Student: The target is a PepSY domain-containing protein: MEEGDLAGSIKVVEKFSTEKAMLNRIWNLKEVQASNQYVVNKSNGKRKLKLLISKSPSKKENTDYCIKVVEDNGTNYVTHYNFVIYPESGKIMYLDVITGEEIELTDWRKSQDQ

The starting antibody Fv, with heavy (HC) and light (LC) chains each numbered sequentially, is: VH: EVQLVESGGGLVQPGGSLRLSCAASGFTINDYTMHWVRQAPGKGLEWVASILAGRDAPSYADSVKGRFTISADTSKNTAYLQMNSLRAEDTAVYYCARQLPPYRKVGSGAGLAYWGQGTLVTVSS VL: DIQMTQSPSSLSASVGDRVTITCRASQSIGNYLAWYQQKPGKAPKLLIYSASKLQSGVPSRFSGSRSGTDFTLTISSLQPEDFATYYCQQSGGNSITFGQGTKVEIK

In silico complex, binder last:
């Protein structure tokens, strides 16, 4: 979403630094790197994946972020992955959008191998 | 009482666009995955797209990826399906549905317990 | 990309008959299988979720079972209101796939 926005205040700079760190952790997941390479190769370098931070609905409590890994196809963003990251613990979960379940990365990786 | 009301269907030419709405009442969509399922005349059910509204986290069937966009406006308790580059094979009744368990509940899968009445989309030249 | 193969495509039965409809998943989906009933002009109605759990308000003559990737919907004694089309639906593969449907007709 706001990658590279460096506006103004100390709180804005601190939030940006934290979000950039979380985006880098998601970007460096092996599955994300592999998918990006595939997209780059298939498009002869014209397309690549990017990361978006989903806004949480604000009503109850939101102690985590949802990060979407998307491909811009010129008309829409096509979502490849949804991840949840808990900033206090640093824990990353795979989000199954269909069921709403949050799945440990290790369990998700095992399910992809099987 | 849980209710889902679809609207926005109609006649459109191939290549055109249409936006469907699913107004929800009796629950907060933030807590659930919302689904669009379509049924072509005389045919079976086909999943189209889903969104976990509280996370703004969508998923799409391969047949509509890149052409359709599902979204949610949690302040209006409404999900949307923006359909672009429509084709004749997109002609169907479009249903909005809500799954059984609230967000984060594990083990139930996506049993679709609540459905709207459907809205007809006809793509014809 | 999970395929759901539902059989039969149609069947004729009499009131009181035991009816069995099957779905086979092309790969493991655990218990993430639901069954629906649909009557003409109406939205589908959830009957069974999690392979074998009866949805609230659904008569106990409906039951679901699983053996590996094979799933069965059983109607123990068919009633006049049970003539409809039935669909299975998976949600275990990060997607939703329905079977092609089984039309249950009066004999």
């Amino acid at each position: 979403m706001e990658e590279g926005d460096l506006a103004g205040s100390i709180k804005v700079v601190e939030k940006f630094s934290t979000e950039k760190a979380m985006l880098n952790r998601i970007w460096n997941l092996k599955e994300v790197q592999a998918s990006n390479q595939y997209v780059v190769n298939k498009s002869n370098g014209k397309r690549k994946l990017k990361l978006l931070i989903s806004k949480s609905p604000s009503k109850k409590e939101n102690t985590d972020y949802c990060i979407k890994v998307v491909e811009d196809n010129g008309t829409n963003y096509v979502t490849h992955y949804n991840f949840v990251i808990y900033p206090e613990s640093g824990k990353i979960m795979y989000l199954d959008v269909i069921t709403g379940e949050e799945i440990e990365l290790t369990d998700w990786r095992k399910s992809q191998d099987q | 009482e849980v209710q889902l009301v679809e609207s926005g269907g109609g006649l459109v030419q191939p290549g055109g666009s249409l936006r469907l709405s699913c107004a929800a009442s009796g629950f907060t969509i933030n807590d659930y995955t919302m689904h669009w399922v379509r049924q072509a005349p005389g045919k079976g059910l086909e999943w189209v797209a889903s969104i976990l509204a509280g996370r703004d986290a969508p998923s799409y069937a391969d047949s509509v990826k890149g052409r359709f966009t599902i979204s949610a406006d949690t302040s209006k308790n409404t999900a949307y399906l923006q359909m672009n580059s429509l084709r004749a094979e997109d002609t169907a009744v479009y249903y909005c549905a809500r799954q059984l368990p609230p967000y984060r509940k594990v083990g139930s899968g996506a049993g679709l317990a609540y459905w709207g009445q459907g809205t007809l989309v006809t793509v014809s030249s | 990309d999970i395929q759901m193969t539902q059989s039969p495509s149609s069947l004729s039965a009499s009131v009181g008959d035991r009816v069995t409809i099957t779905c086979r998943a092309s790969q493991s989906i655990g218990n993430y299988l639901a069954w629906y009933q649909q009557k003409p002009g109406k939205a589908p109605k959830l009957l069974i979720y999690s392979a074998s759990k009866l949805q609230s308000g659904v008569p106990s003559r409906f039951s679901g079972s699983r053996s590996g990737t094979d799933f069965t919907l059983t109607i123990s004694s068919l009633q006049p209101e049970d003539f409809a089309t039935y669909y299975c639906q998976q949600s275990g593969g990060n997607s939703i796939t329905f079977g092609q449907g089984t039309k249950v007709e009066i004999k």

Tutor: All structures and binding outcomes here are computational estimates, and none has been measured.

Student: Is the mutant with HC serine 50 to tyrosine and HC arginine 55 to leucine predicted to bind more strongly?

Tutor: No, it is predicted to bind far more weakly, so the starting design remains our reference. HC Arg55 forms salt bridges with target Asp64 and Glu102, which leucine cannot make, and HC Ser50 grazes target Val97 and Ile98. The mutant cannot be placed reliably, so lost charge and crowding are only possible causes.

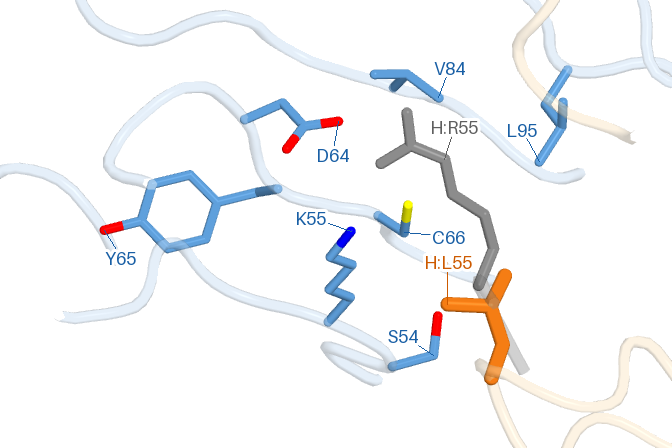
HC arginine 55 (gray) to leucine (orange), with target residues in blue, including Asp64, Cys66 and Leu95. In every panel, a dashed line is a polar contact in that particular model; the text counts only contacts that most of the models share.

Student: Are HC threonine 33 to serine and HC proline 102 to glutamine likely to harm binding?

Tutor: No, they are predicted to help, and this becomes the reference. HC Thr33 hydrogen-bonds to the backbone of target Val97 and rests against Ile98, whereas serine bonds to both backbones. HC position 102 makes no lasting contact either way. Elsewhere, LC Asn94 gains a hydrogen bond to target Tyr94, and HC Arg55 loses one to target Ser54. Neither swap can take sole credit.

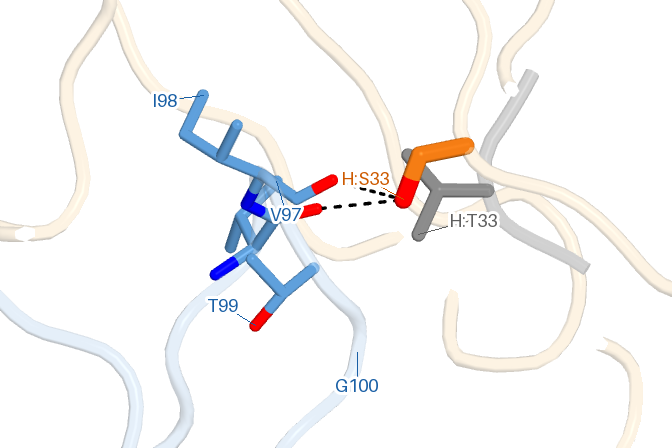
HC threonine 33 to serine, beside target Val97 and Ile98.

Student: Does HC leucine 52 to tryptophan, with LC glutamine 27 to aspartate, bind better or worse than the reference?

Tutor: Worse; predicted binding drops sharply, with no dependable pose. HC Leu52 lies against target Leu95 and Gly100, while LC Gln27 has no regular partner. Tryptophan may be too bulky there, though the swaps are not separated.

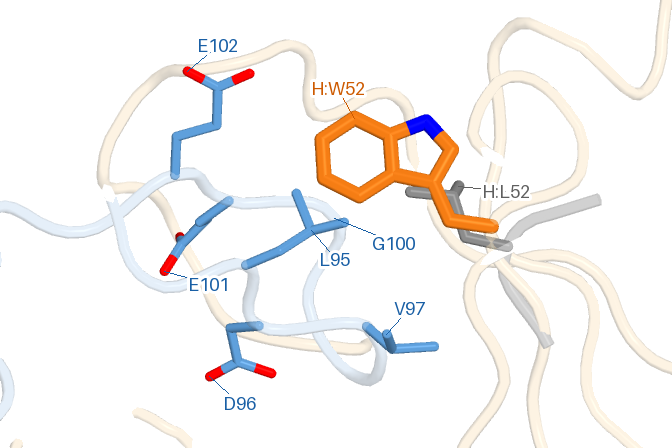
HC leucine 52 to tryptophan, near target Leu95 and Gly100.

Student: Might HC arginine 55 to phenylalanine, with LC tyrosine 32 to arginine, bind more poorly?

Tutor: Yes, much poorer binding is expected. Phenylalanine keeps HC Arg55's packing against target Cys66 and Leu95 but forfeits both salt bridges. LC Tyr32 touches target Thr99 and hydrogen-bonds to Glu101, whereas arginine only brushes Glu101 despite its complementary charge.

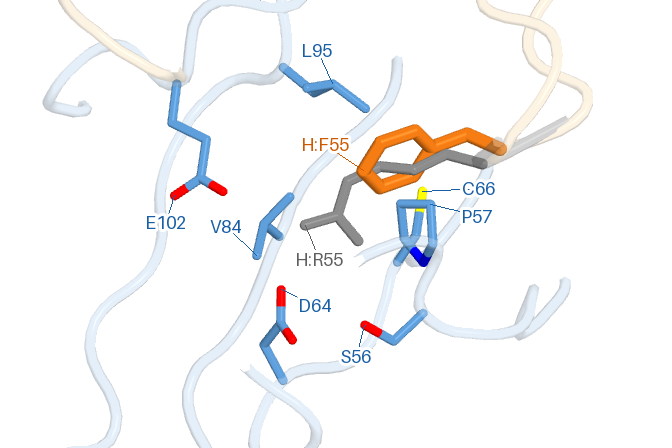
HC arginine 55 to phenylalanine, among target Asp64, Cys66, Leu95 and Glu102.

Student: Are HC serine 33 to aspartate and LC serine 91 to glutamate predicted to strengthen binding?

Tutor: No, computed binding is far weaker, and the pose is uncertain. HC Ser33 bonds to the target backbone at Val97 and Ile98, and LC Ser91 skims target Ile98 and Thr99. Burying two negative charges against this uncharged loop is plausibly costly.

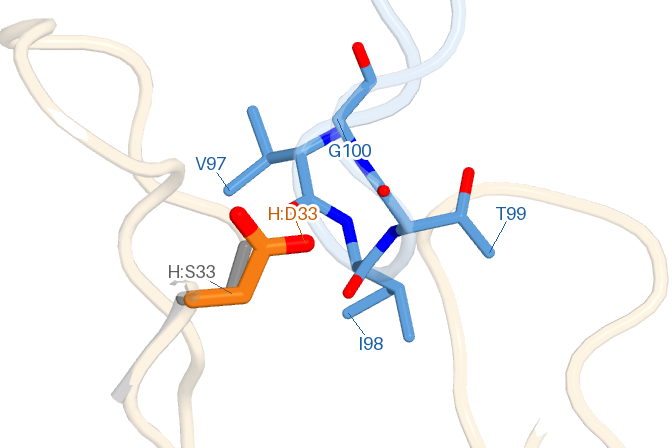
HC serine 33 to aspartate, overlaid on the reference pose beside target Val97 and Ile98.

Student: Is LC tyrosine 32 to methionine likely to be harmful?

Tutor: No, it is predicted to be about neutral, and the reference stays. Methionine gives up the packing against target Thr99 and the hydrogen bond to Glu101, which it scarcely reaches. Those contacts seem dispensable, which points toward HC Arg55 as the costlier loss in the phenylalanine mutant.

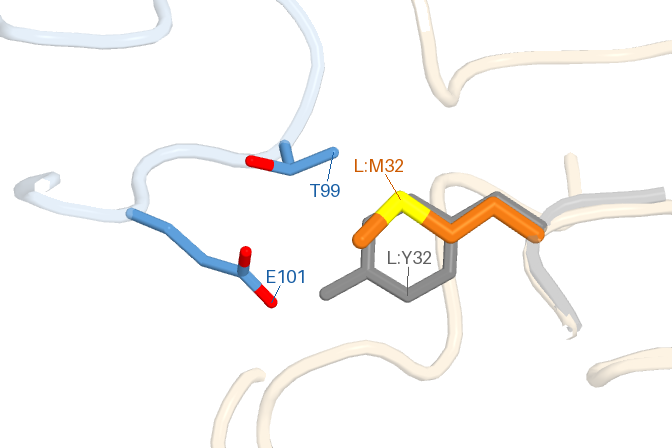
LC tyrosine 32 to methionine, near target Thr99 and Glu101.

Student: Does HC serine 50 to arginine, with LC isoleucine 96 to threonine, bind better or worse?

Tutor: Far worse in the prediction, and no trustworthy complex emerges. HC Ser50 sits close to target Val97 and Ile98, and LC Ile96 packs against that same Ile98. A long, charged arginine may crowd this greasy spot, while threonine offers it less nonpolar surface.

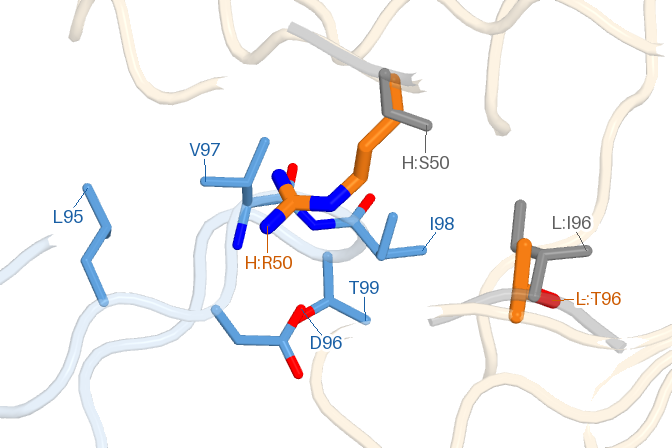
HC serine 50 to arginine and LC isoleucine 96 to threonine, overlaid on the reference pose around target Val97 and Ile98.

Student: Might HC glycine 109 to asparagine weaken binding?

Tutor: No, it is expected to bind better, and becomes the reference. Glycine hardly meets target Thr99, while asparagine packs against it, perhaps filling a gap. Farther away, HC Asp56 gains a salt bridge to target Lys68, and LC Gln27 and Ser28 reach target Gln114, so some benefit may be indirect.

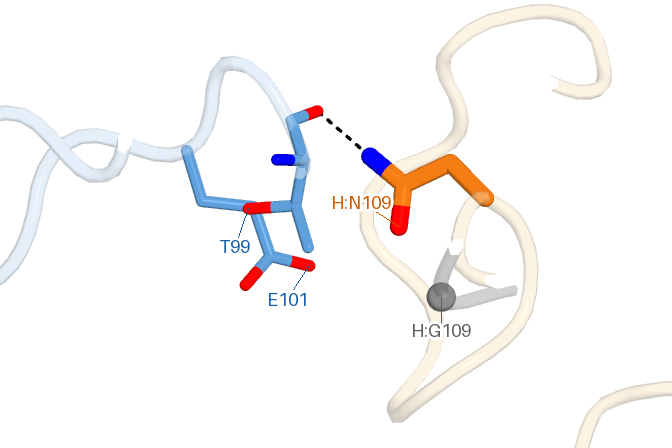
HC glycine 109 to asparagine, near target Thr99 and Glu101.

Student: Is the mutant with HC threonine 28 to aspartate and HC proline 58 to lysine predicted to bind more strongly?

Tutor: No, its predicted binding is weaker. HC position 28 has no stable contact before or after. HC Pro58 rests on target Thr79 and makes a backbone hydrogen bond to Asn82, but lysine manages only glancing contacts. The bridge from HC Asp56 to target Lys68 also disappears.

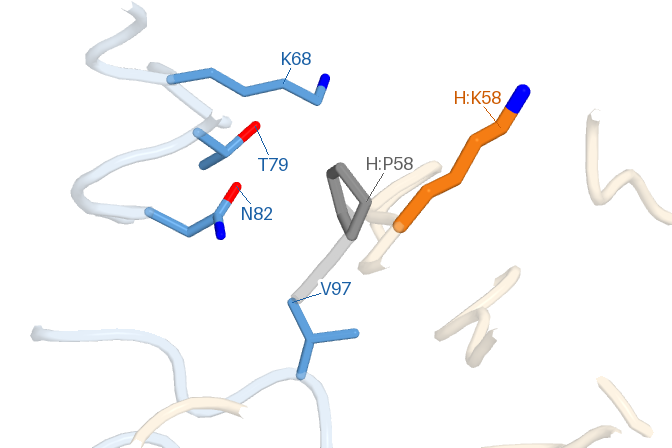
HC proline 58 to lysine, near target Lys68, Thr79 and Asn82.

Student: Are HC arginine 55 to tyrosine and HC proline 58 to isoleucine likely to be harmful?

Tutor: Yes, the predicted harm is large. Tyrosine retains the arginine's packing and hydrogen-bonds to target Glu102, but cannot replace the salt bridges. Isoleucine loses proline's close fit with target Thr79 and Asn82. Either loss could matter.

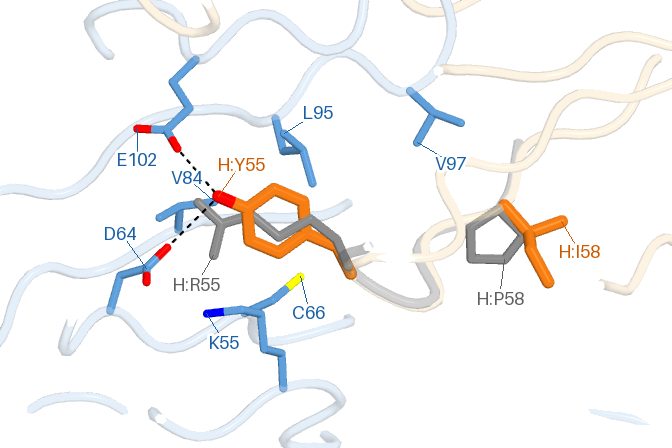
HC arginine 55 to tyrosine and HC proline 58 to isoleucine, with target Asp64, Leu95, Val97 and Glu102.

Student: Does HC proline 101 to glutamine, with LC glycine 92 to arginine, bind better or worse than the reference?

Tutor: Better; predicted binding improves, and both swaps join the reference. Neither position holds a target contact before or after, so direct contacts do not explain it. Nearby, HC Tyr103 gains packing against target Gly100, HC Lys105 pairs backbones with target Glu102, and HC Ser108 bonds to target Thr99's backbone. That HC loop may settle differently.

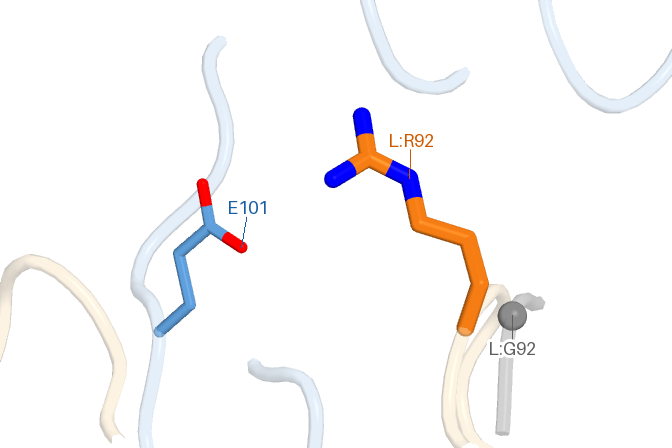
LC glycine 92 to arginine, with target Glu101.

Student: Might HC serine 50 to glycine, with HC isoleucine 51 to proline, bind more poorly?

Tutor: Yes, far poorer binding is expected, without a reliable pose. Both original residues touch the target only lightly, around Val97. Glycine adds flexibility and proline removes a backbone hydrogen-bond donor, so together they may distort the strand supporting HC Leu52 and Arg55.

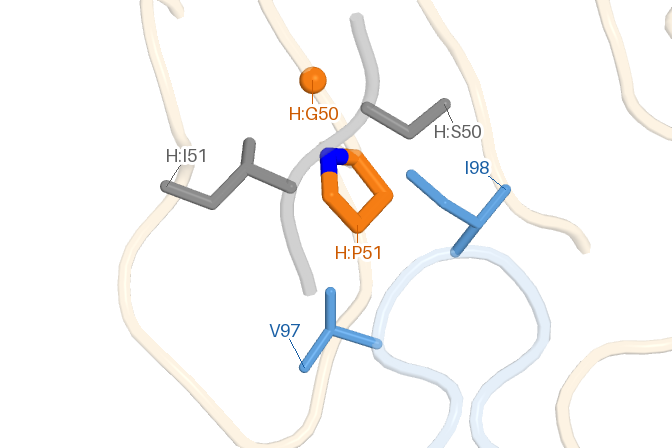
HC serine 50 to glycine and HC isoleucine 51 to proline, near target Val97 and Ile98.

Student: Is HC proline 58 to lysine alone predicted to strengthen binding?

Tutor: No, modelled binding is much weaker. The packing against target Thr79 and the bond to Asn82 fade, and HC Lys105 loses its hydrogen bonds to target Tyr86 and Glu102. New salt bridges from HC Arg104 to target Asp64 and Glu102 apparently cannot compensate. Here the drop belongs to this one swap.

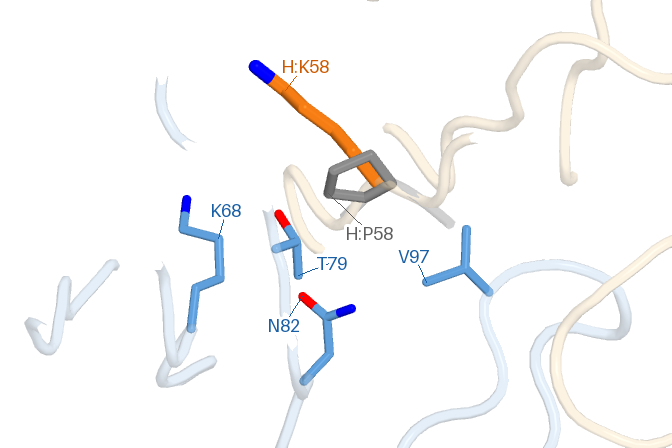
HC proline 58 to lysine, beside target Thr79, Asn82 and Val97.

Student: Is HC asparagine 30 to aspartate, together with HC proline 58 to lysine, likely to be harmful?

Tutor: Yes, it is predicted to be very harmful. HC position 30 goes from no steady partner to a faint touch on target Lys59. HC Lys58 keeps the backbone bond to target Asn82 this time, but again lacks the Thr79 packing. That suggests proline's shape or rigidity matters beyond the hydrogen bond.

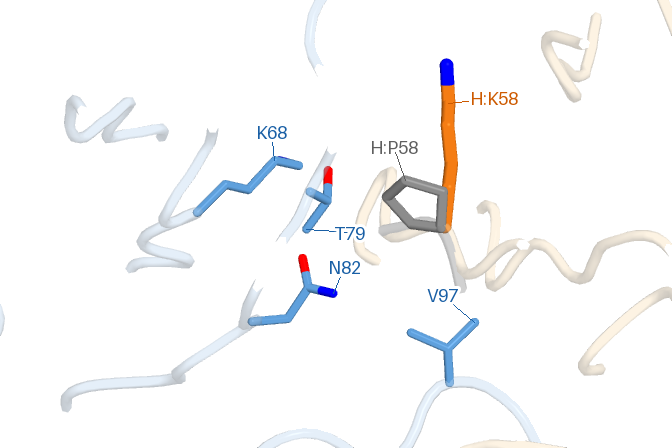
HC proline 58 to lysine, with target Lys68, Thr79 and Asn82.

Student: Which design comes out best overall?

Tutor: The one carrying HC threonine 33 to serine, HC prolines 101 and 102 to glutamine, HC glycine 109 to asparagine and LC glycine 92 to arginine. It is predicted to bind far better than the start, with a confidently modelled interface. Its sequence is: VH: EVQLVESGGGLVQPGGSLRLSCAASGFTINDYSMHWVRQAPGKGLEWVASILAGRDAPSYADSVKGRFTISADTSKNTAYLQMNSLRAEDTAVYYCARQLQQYRKVGSNAGLAYWGQGTLVTVSS VL: DIQMTQSPSSLSASVGDRVTITCRASQSIGNYLAWYQQKPGKAPKLLIYSASKLQSGVPSRFSGSRSGTDFTLTISSLQPEDFATYYCQQSRGNSITFGQGTKVEIK

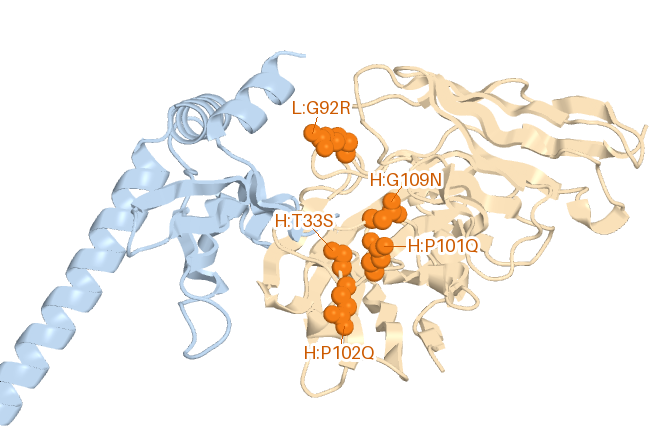
The whole final complex, with the target pale blue, the binder pale orange and the swapped side chains as orange spheres.

Student: What does this target want from a binder?

Tutor: The predictions favor a snug, uncharged seat for the target loop from Val97 to Thr99. HC His35, HC Trp47 and LC Ile96 surround target Ile98, and a small polar HC Ser33 bonds to the loop's backbone. A medium-sized hydrophobic HC Leu52 covers target Leu95, Val97 and Gly100.

Around that seat, they favor complementary charges, with HC Arg55 facing target Asp64 and Glu102 and HC Asp56 facing target Lys68, and a proline at HC 58 against target Thr79. HC Lys105, HC Ser108 and LC Asn94 add hydrogen bonds. Asparagine is preferred to glycine at HC 109, although its packing does not persist in the final model, and LC 32 tolerates methionine.

The predictions argue against lysine at HC 58. With less certainty, because the swaps come in pairs, they also discourage removing the charge at HC 55, adding bulk at HC 50 or 52, putting glycine and proline at HC 50 and 51, and placing acidic side chains beside target Ile98.